Designing a minibinder against a cyclophilin-like fold protein from Furfurilactobacillus

The target is a cyclophilin-like fold protein from Furfurilactobacillus, with this sequence: MLIMLSDTLTGSANQQSSNSNIVVQIGRQRFKATLNDSVAARNLQRKLPMSVKFCNSPGFEEKIADLKQPLRISGMTAGGNPDVGSIAYWSPDQRLVFYWGNVGYYQGIHIIGHFDGNKFRKTVQHLGPKQTVTIRATK

The starting design is an 83-residue minibinder: EKENEIKITLTRKEARKLIKLLEKAVERTKDDPQVSSFFAYLYAQIRNELKFSDDDSVPDYVEIYVPKKYYEEIKELLKEAKQ

The predicted pose of the binder on its target:
């Protein structure tokens, strides 16, 4: 007699609570990235797959996308200093951010992941305004 | 690192007042991005707590964390919000 082993059905054996791998698709190109285990990253992961439209951020070496719903930020550090390839959440305006350069430390920047390797950079830097980017989890 | 921060607890009513004051503070300080981002992040903290406070998992109060170096910047806003 097996009661549906509800604890095993939670996927806890899968151990996806640590870091998680994602794919960022821009046009025909696919770039691997890794989300960290922050509360905002886990909140984003639960919303995947998603498609978001990226726009320019005049004066900054970043590309921004408005999210339809805010991410949870409880317990996260006040700010961050992203590097080239950081993926972050800008909490004041509820934006997903891809960094293709350095912008400095600001409160409100919550680093949630990073592109794997460096092949993303020129493609992200040249994202057209209102270009749709698809983000999905990997198994 | 929380050792250089002050925890401030607000009622939901006080938090709603403070959020309006913070919107004005962000605009007032737009020429100093480090200060304006501080006010904008406090705004974001409160908005996040208020959005989720109707869930049973969120307490009836709002807690925010303010770096000690910015306490004088918000001290008067806090007094006004608590009136």

Every structure and every effect on binding described here comes from computation, and none has been measured.

1. We begin with the swap E49→N in the binder's second helix, and predicted affinity falls sharply. E49 only grazes the target's S74, yet with asparagine there the binder has no reliable modelled position on the target. So faint a contact hardly explains the loss. Asparagine gives up the negative charge and is a poorer helix former, and either may matter. The starting design remains the running best.

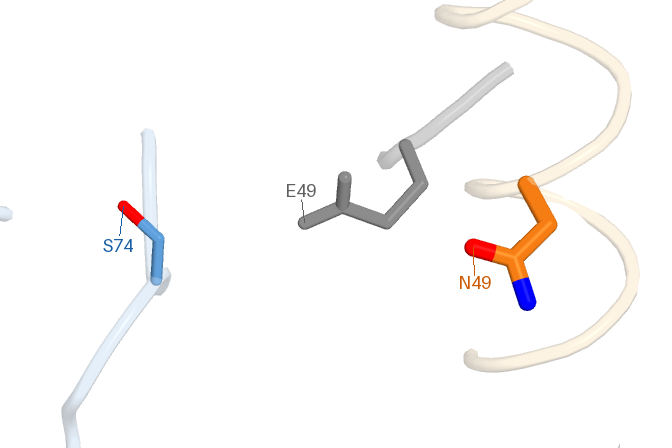
The E49→N swap beside the target's S74, with the old side chain in gray, the new one in orange and target residues in blue. These views use one predicted model apiece and draw its polar contacts as dashes; the text counts only contacts that most of the models share.

2. This candidate pairs A44→K with F52→D, both in the second helix, and is computed to be strongly unfavorable. In the running best, A44 nestles against the target's S91 and P92, and F52 lies against its R72. After the swaps, no convincing complex emerges. A long lysine may not fit where a methyl group sits, and aspartate may be a poor substitute for a broad ring, even beside an arginine. We cannot separate the two effects, and neither swap is kept.

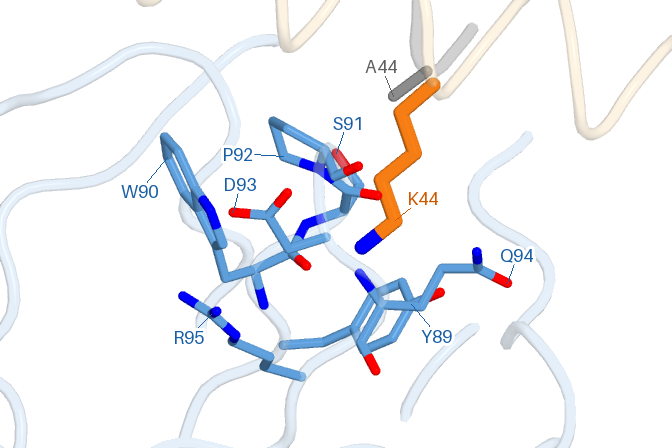
The A44→K swap, with the variant laid onto the earlier design's pose, near target residues Y89 to R95.

3. With Q45→I, in the same helix, predicted binding is greatly reduced. Q45 just brushes the target's I73, so a hydrophobic partner might seem natural, but the isoleucine variant cannot be placed on the target with confidence. The contacts offer little explanation. Perhaps a side chain that branches so close to the backbone sits awkwardly here. We keep the glutamine.

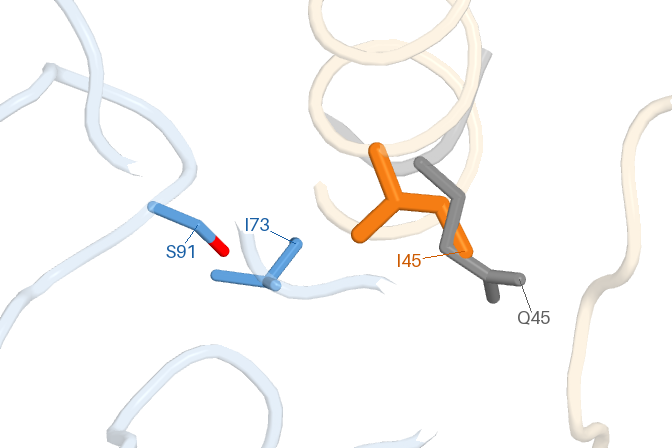
The Q45→I swap, shown with the target's I73 and S91.

4. Next comes E49→P, which is expected to hurt badly. Again the glutamate's slight touch on the target's S74 gives way to an uncertain binding position. Proline lacks the backbone NH that a helix needs for hydrogen bonding. It shares with asparagine both a low helix preference and a lack of charge, so either explanation remains open. E49 stays.

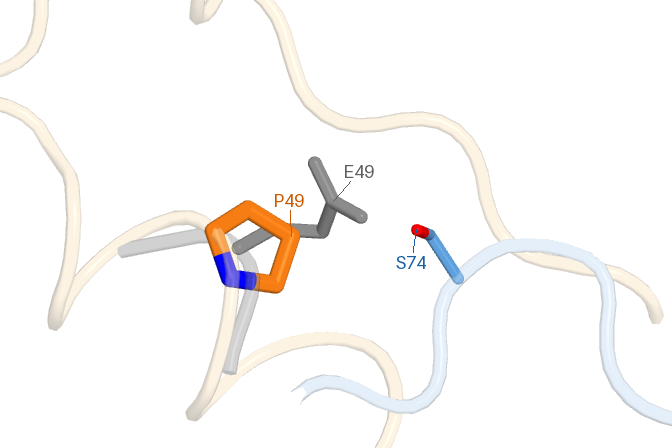
The E49→P swap next to the target's S74, with the variant laid onto the earlier design's pose.

5. The candidate carrying A40→L shows a large fall in predicted affinity. A40, in the second helix, rests against the target's P92, and with leucine no dependable arrangement of the two proteins is found. Both side chains are nonpolar and comfortable in helices, which points to size: the helix probably approaches this proline too closely to admit a leucine. The running best is still the starting design.

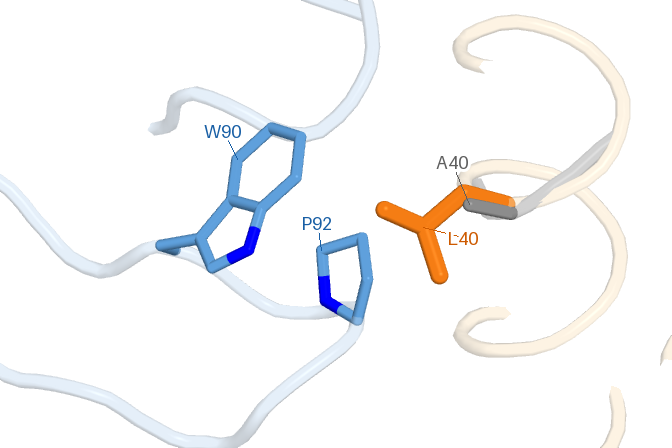
The A40→L swap near the target's W90 and P92, with the variant laid onto the earlier design's pose.

6. We turn to K51→L, further along the second helix, and predicted binding is improved. Lysine and leucine both lie against the target's P70, and the binder's N48 now also meets the target's R72. Leucine plausibly gives the proline ring a better nonpolar partner, while removing a positive charge from the neighborhood of that arginine. This candidate becomes the running best.

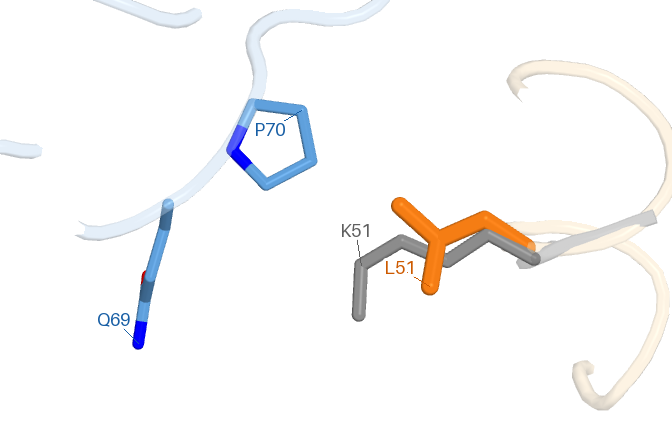
The K51→L swap, shown with the target's Q69 and P70.

7. Y61→E, in the binder's second strand, leaves predicted binding essentially unchanged. Neither the tyrosine nor the glutamate makes lasting contact with the target, which is probably why such a drastic change in chemistry has so little effect. We continue with Y61.

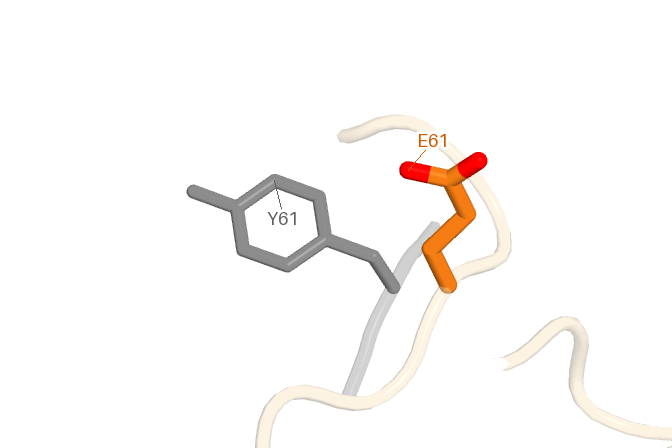
The Y61→E swap, with no target residue close enough to be drawn.

8. When we make F52→M, predicted affinity falls steeply. In the running best, F52 spreads across the target's P70, L71 and R72, whereas methionine holds on to none of them. The losses extend along the helix: the binder's A44 leaves the target's P92, and its N48 loses both the contact with R72 and a hydrogen bond to the backbone of I73. Hydrophobicity alone seems insufficient here, and the flat, rigid ring may steady this whole stretch. F52 is retained.

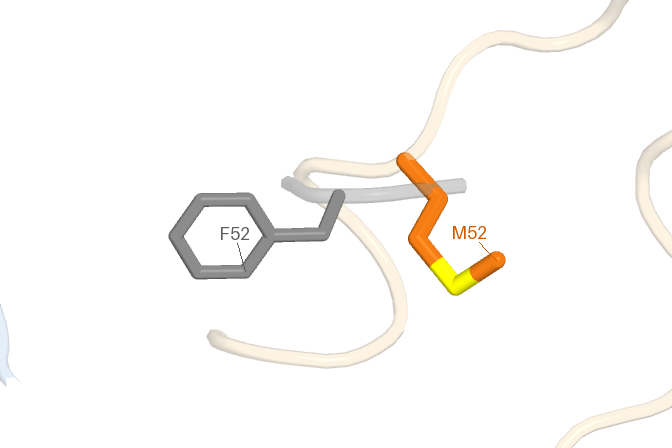
The F52→M swap, with the old binder laid onto the new pose and no target residue close enough to be drawn.

9. The swap P67→D, in the second strand, is computed to be favorable. Proline only skims the target's Q107, while aspartate forms a hydrogen bond with it. Nearby, the binder's P33 comes against the target's Y106, although the binder's Y70 slips off Q107 and its N48 off R72. A carboxylate is a good acceptor for a glutamine amide, and the new bond probably helps outweigh those losses. D67 joins L51 in the running best.

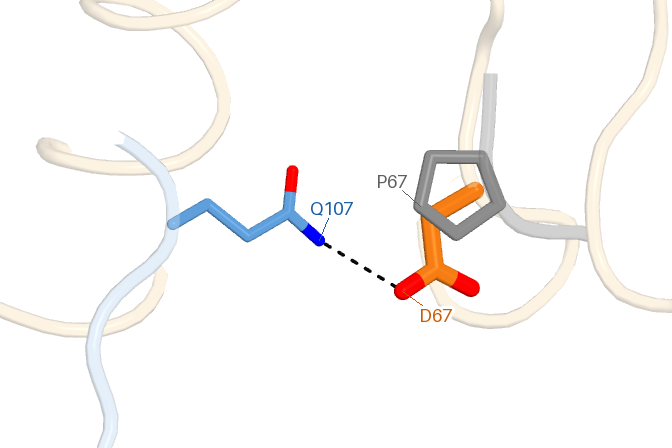
The P67→D swap, shown with the target's Q107.

10. Here L42→Q and R47→K arrive together in the second helix, and predicted affinity rises. L42 has no persistent target contact, and glutamine in its place just reaches the target's Q107. R47, which bonds to the backbone of the target's S91 and P92 in the starting design, by now only brushes P92 and Q94, and lysine makes no stable contact. These small shifts do not account for the gain, and neither swap can take the credit alone. Both are carried forward.

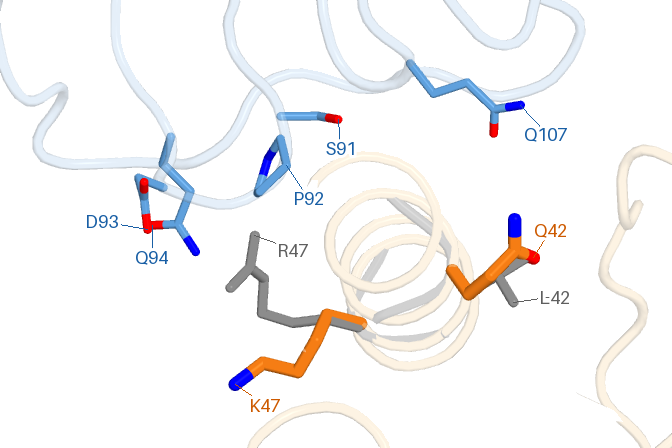
The R47→K and L42→Q swaps, shown with target residues S91 to Q94 and Q107.

11. Combining Q34→E in the second helix with D67→E in the second strand reduces predicted binding. Q34 hydrogen-bonds to the backbone of the target's Y105 and leans on Y106, but glutamate loses the bond and scarcely reaches Y106. At binder position 67, the longer acid still bonds to the target's Q107. Suspicion therefore falls on position 34, where a carboxylate cannot donate a hydrogen bond as an amide can, though this pair does not prove it. The running best keeps Q34 and D67.

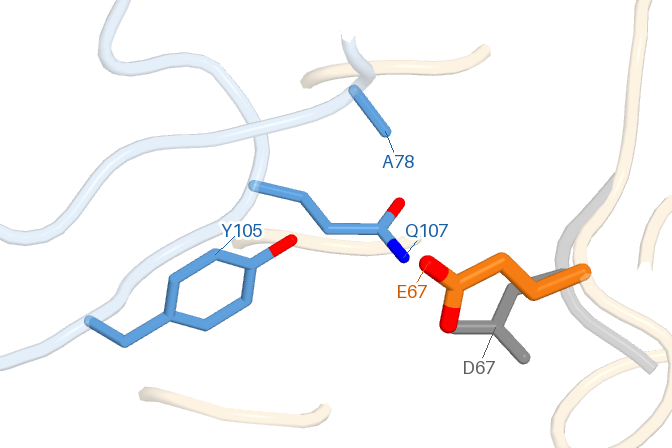
The D67→E swap, shown with the target's A78, Y105 and Q107.

12. A candidate with Y41→F and F52→V, both in the second helix, is expected to hurt binding. Phenylalanine at 41 preserves the tyrosine's contacts with the target's A78, Q107, G108 and H110. Valine at 52 keeps the target's R72 but gives up P70 and L71. The binder's S37 gains a hydrogen bond to the backbone of the target's Q107, while its N48 loses the one to I73. The shrunken footprint at 52 is the likelier cause, although the missing hydroxyl at 41 could contribute. We set both swaps aside.

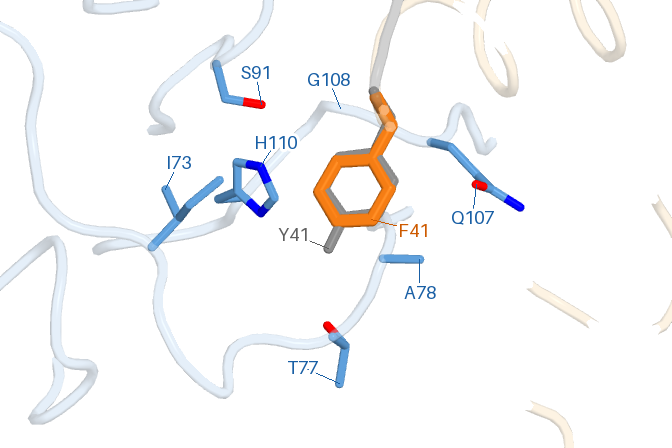
The Y41→F swap among target residues that include A78, Q107, G108 and H110.

13. Now we take Y41→L with N48→D, and predicted binding is severely reduced. Leucine still meets the target's A78, Q107 and G108, but falls short of H110. N48 hydrogen-bonds to the backbone of the target's L71 and I73. Aspartate keeps the bond and the packing with I73 and adds a salt bridge to the target's R72, but loses the bond to L71, presumably because it has no donor group. Either swap may be responsible, and the salt bridge does not rescue the pair. The running best stands.

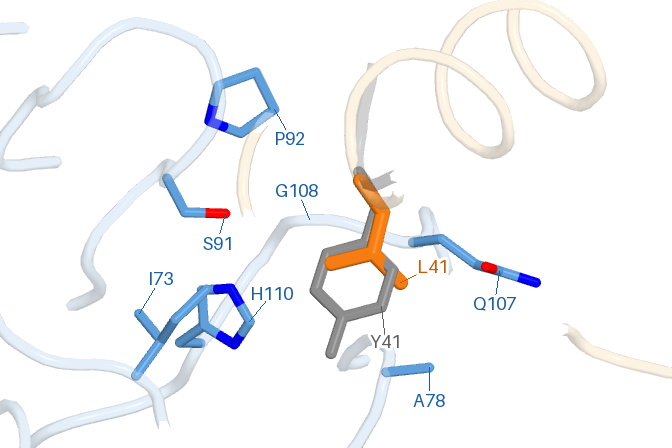
The Y41→L swap among target residues that include A78, Q107, G108 and H110.

14. For Y43→K, in the second helix, the computed effect is favorable. The tyrosine makes only glancing contact with the target's P92, lysine has no sustained contact at all, and the binder's A44 also loses touch with P92. The contacts do not explain the improvement, though lysine may simply suit a largely exposed helical position. This candidate takes over as the running best.

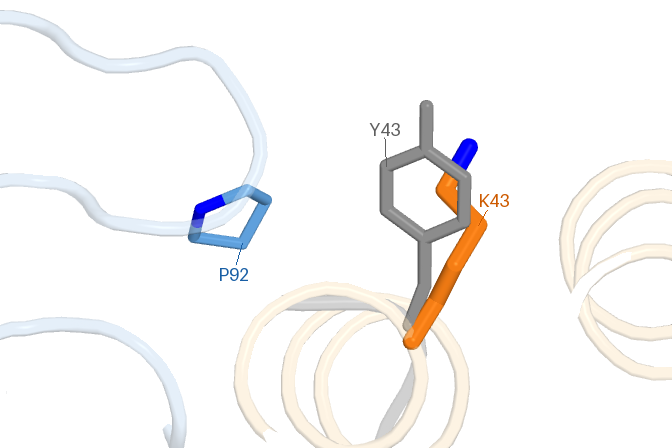
The Y43→K swap, shown with the target's P92.

15. With F52→Y, predicted affinity stays about level. Phenylalanine here lies against the target's L71 and R72. Tyrosine keeps R72, gives up L71 and adds a hydrogen bond to the backbone of the target's P70. The trade looks even, and it supports the idea that the aromatic ring is what this position needs. We stay with F52.

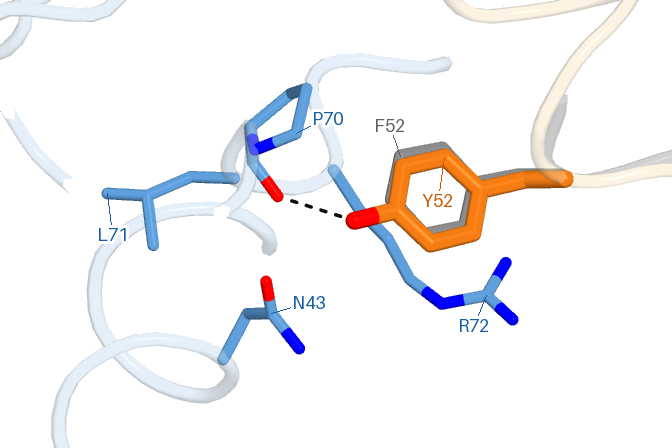
The F52→Y swap, shown with the target's N43, P70, L71 and R72.

16. The pair Q45→K and N48→D is computed to be highly unfavorable. Q45 lightly touches the target's I73, and lysine extends that faint contact to S74 and G75. Aspartate at 48 bonds to the backbone of the target's I73 and S74, but loses the bond to L71 and the contact with R72. The binder's L51 also leaves the target's P70, and its D67 no longer bonds to Q107. Both candidates with D48 lack the L71 bond, which suggests that the amide matters, but each includes another swap, and Q45 has already proved sensitive. Neither change is kept.

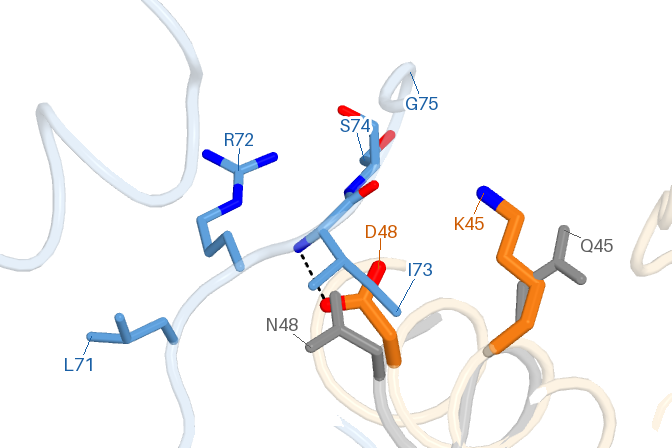
The N48→D and Q45→K swaps beside target residues L71 to G75.

The best design overall is candidate 14, which carries L42→Q, Y43→K, R47→K, K51→L and P67→D. Its predicted binding is far better than that of the starting design, and its interface is modelled with confidence.

Its sequence is: EKENEIKITLTRKEARKLIKLLEKAVERTKDDPQVSSFFAYQKAQIKNELLFSDDDSVPDYVEIYVDKKYYEEIKELLKEAKQ

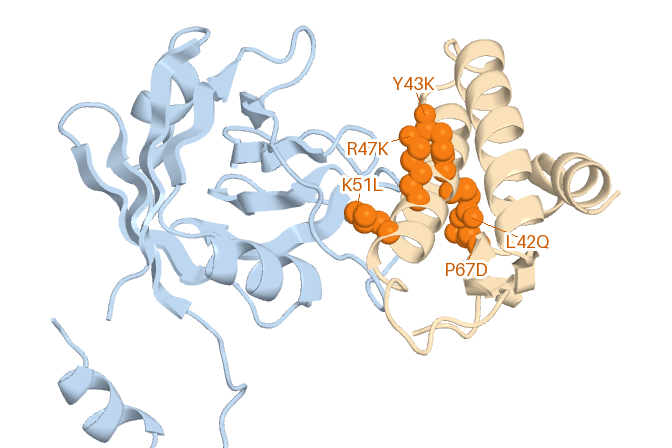
The whole final complex, with the target in pale blue, the binder in pale orange and the side chains that differ from the start as orange spheres.

So what does this target want from a binder? The predictions favor a helix laid across its loops. At one end, the binder's Q34 offers an amide to the backbone of the target's Y105 and, with S37, lies against Y106. In the middle, an aromatic side chain at binder position 41, here tyrosine, spans the target's A78, Q107, G108 and H110. Small residues at 40 and 44 sit against the target's P92 and S91, with the clearer case for alanine at 40.

Further along, the predictions favor asparagine at binder position 48, bonding to the backbone of the target's L71 and I73. They also favor leucine at 51 against the target's P70, and phenylalanine or tyrosine at 52 against its R72. Outside the helix, aspartate at binder position 67 bonds to the target's Q107, which the binder's Y70 also contacts in the final design. At the margins, lysine at 43 is preferred, as is the pairing of Q42 with K47, for reasons the contacts leave unclear.

The predictions argue against added bulk at binder position 40, against losing the ring at 52, and against replacing Q45 or E49 merely because their contacts look slight. They also discourage acids in place of the amides at 34 and 48, and lysine at 44, though those swaps were only ever seen alongside others.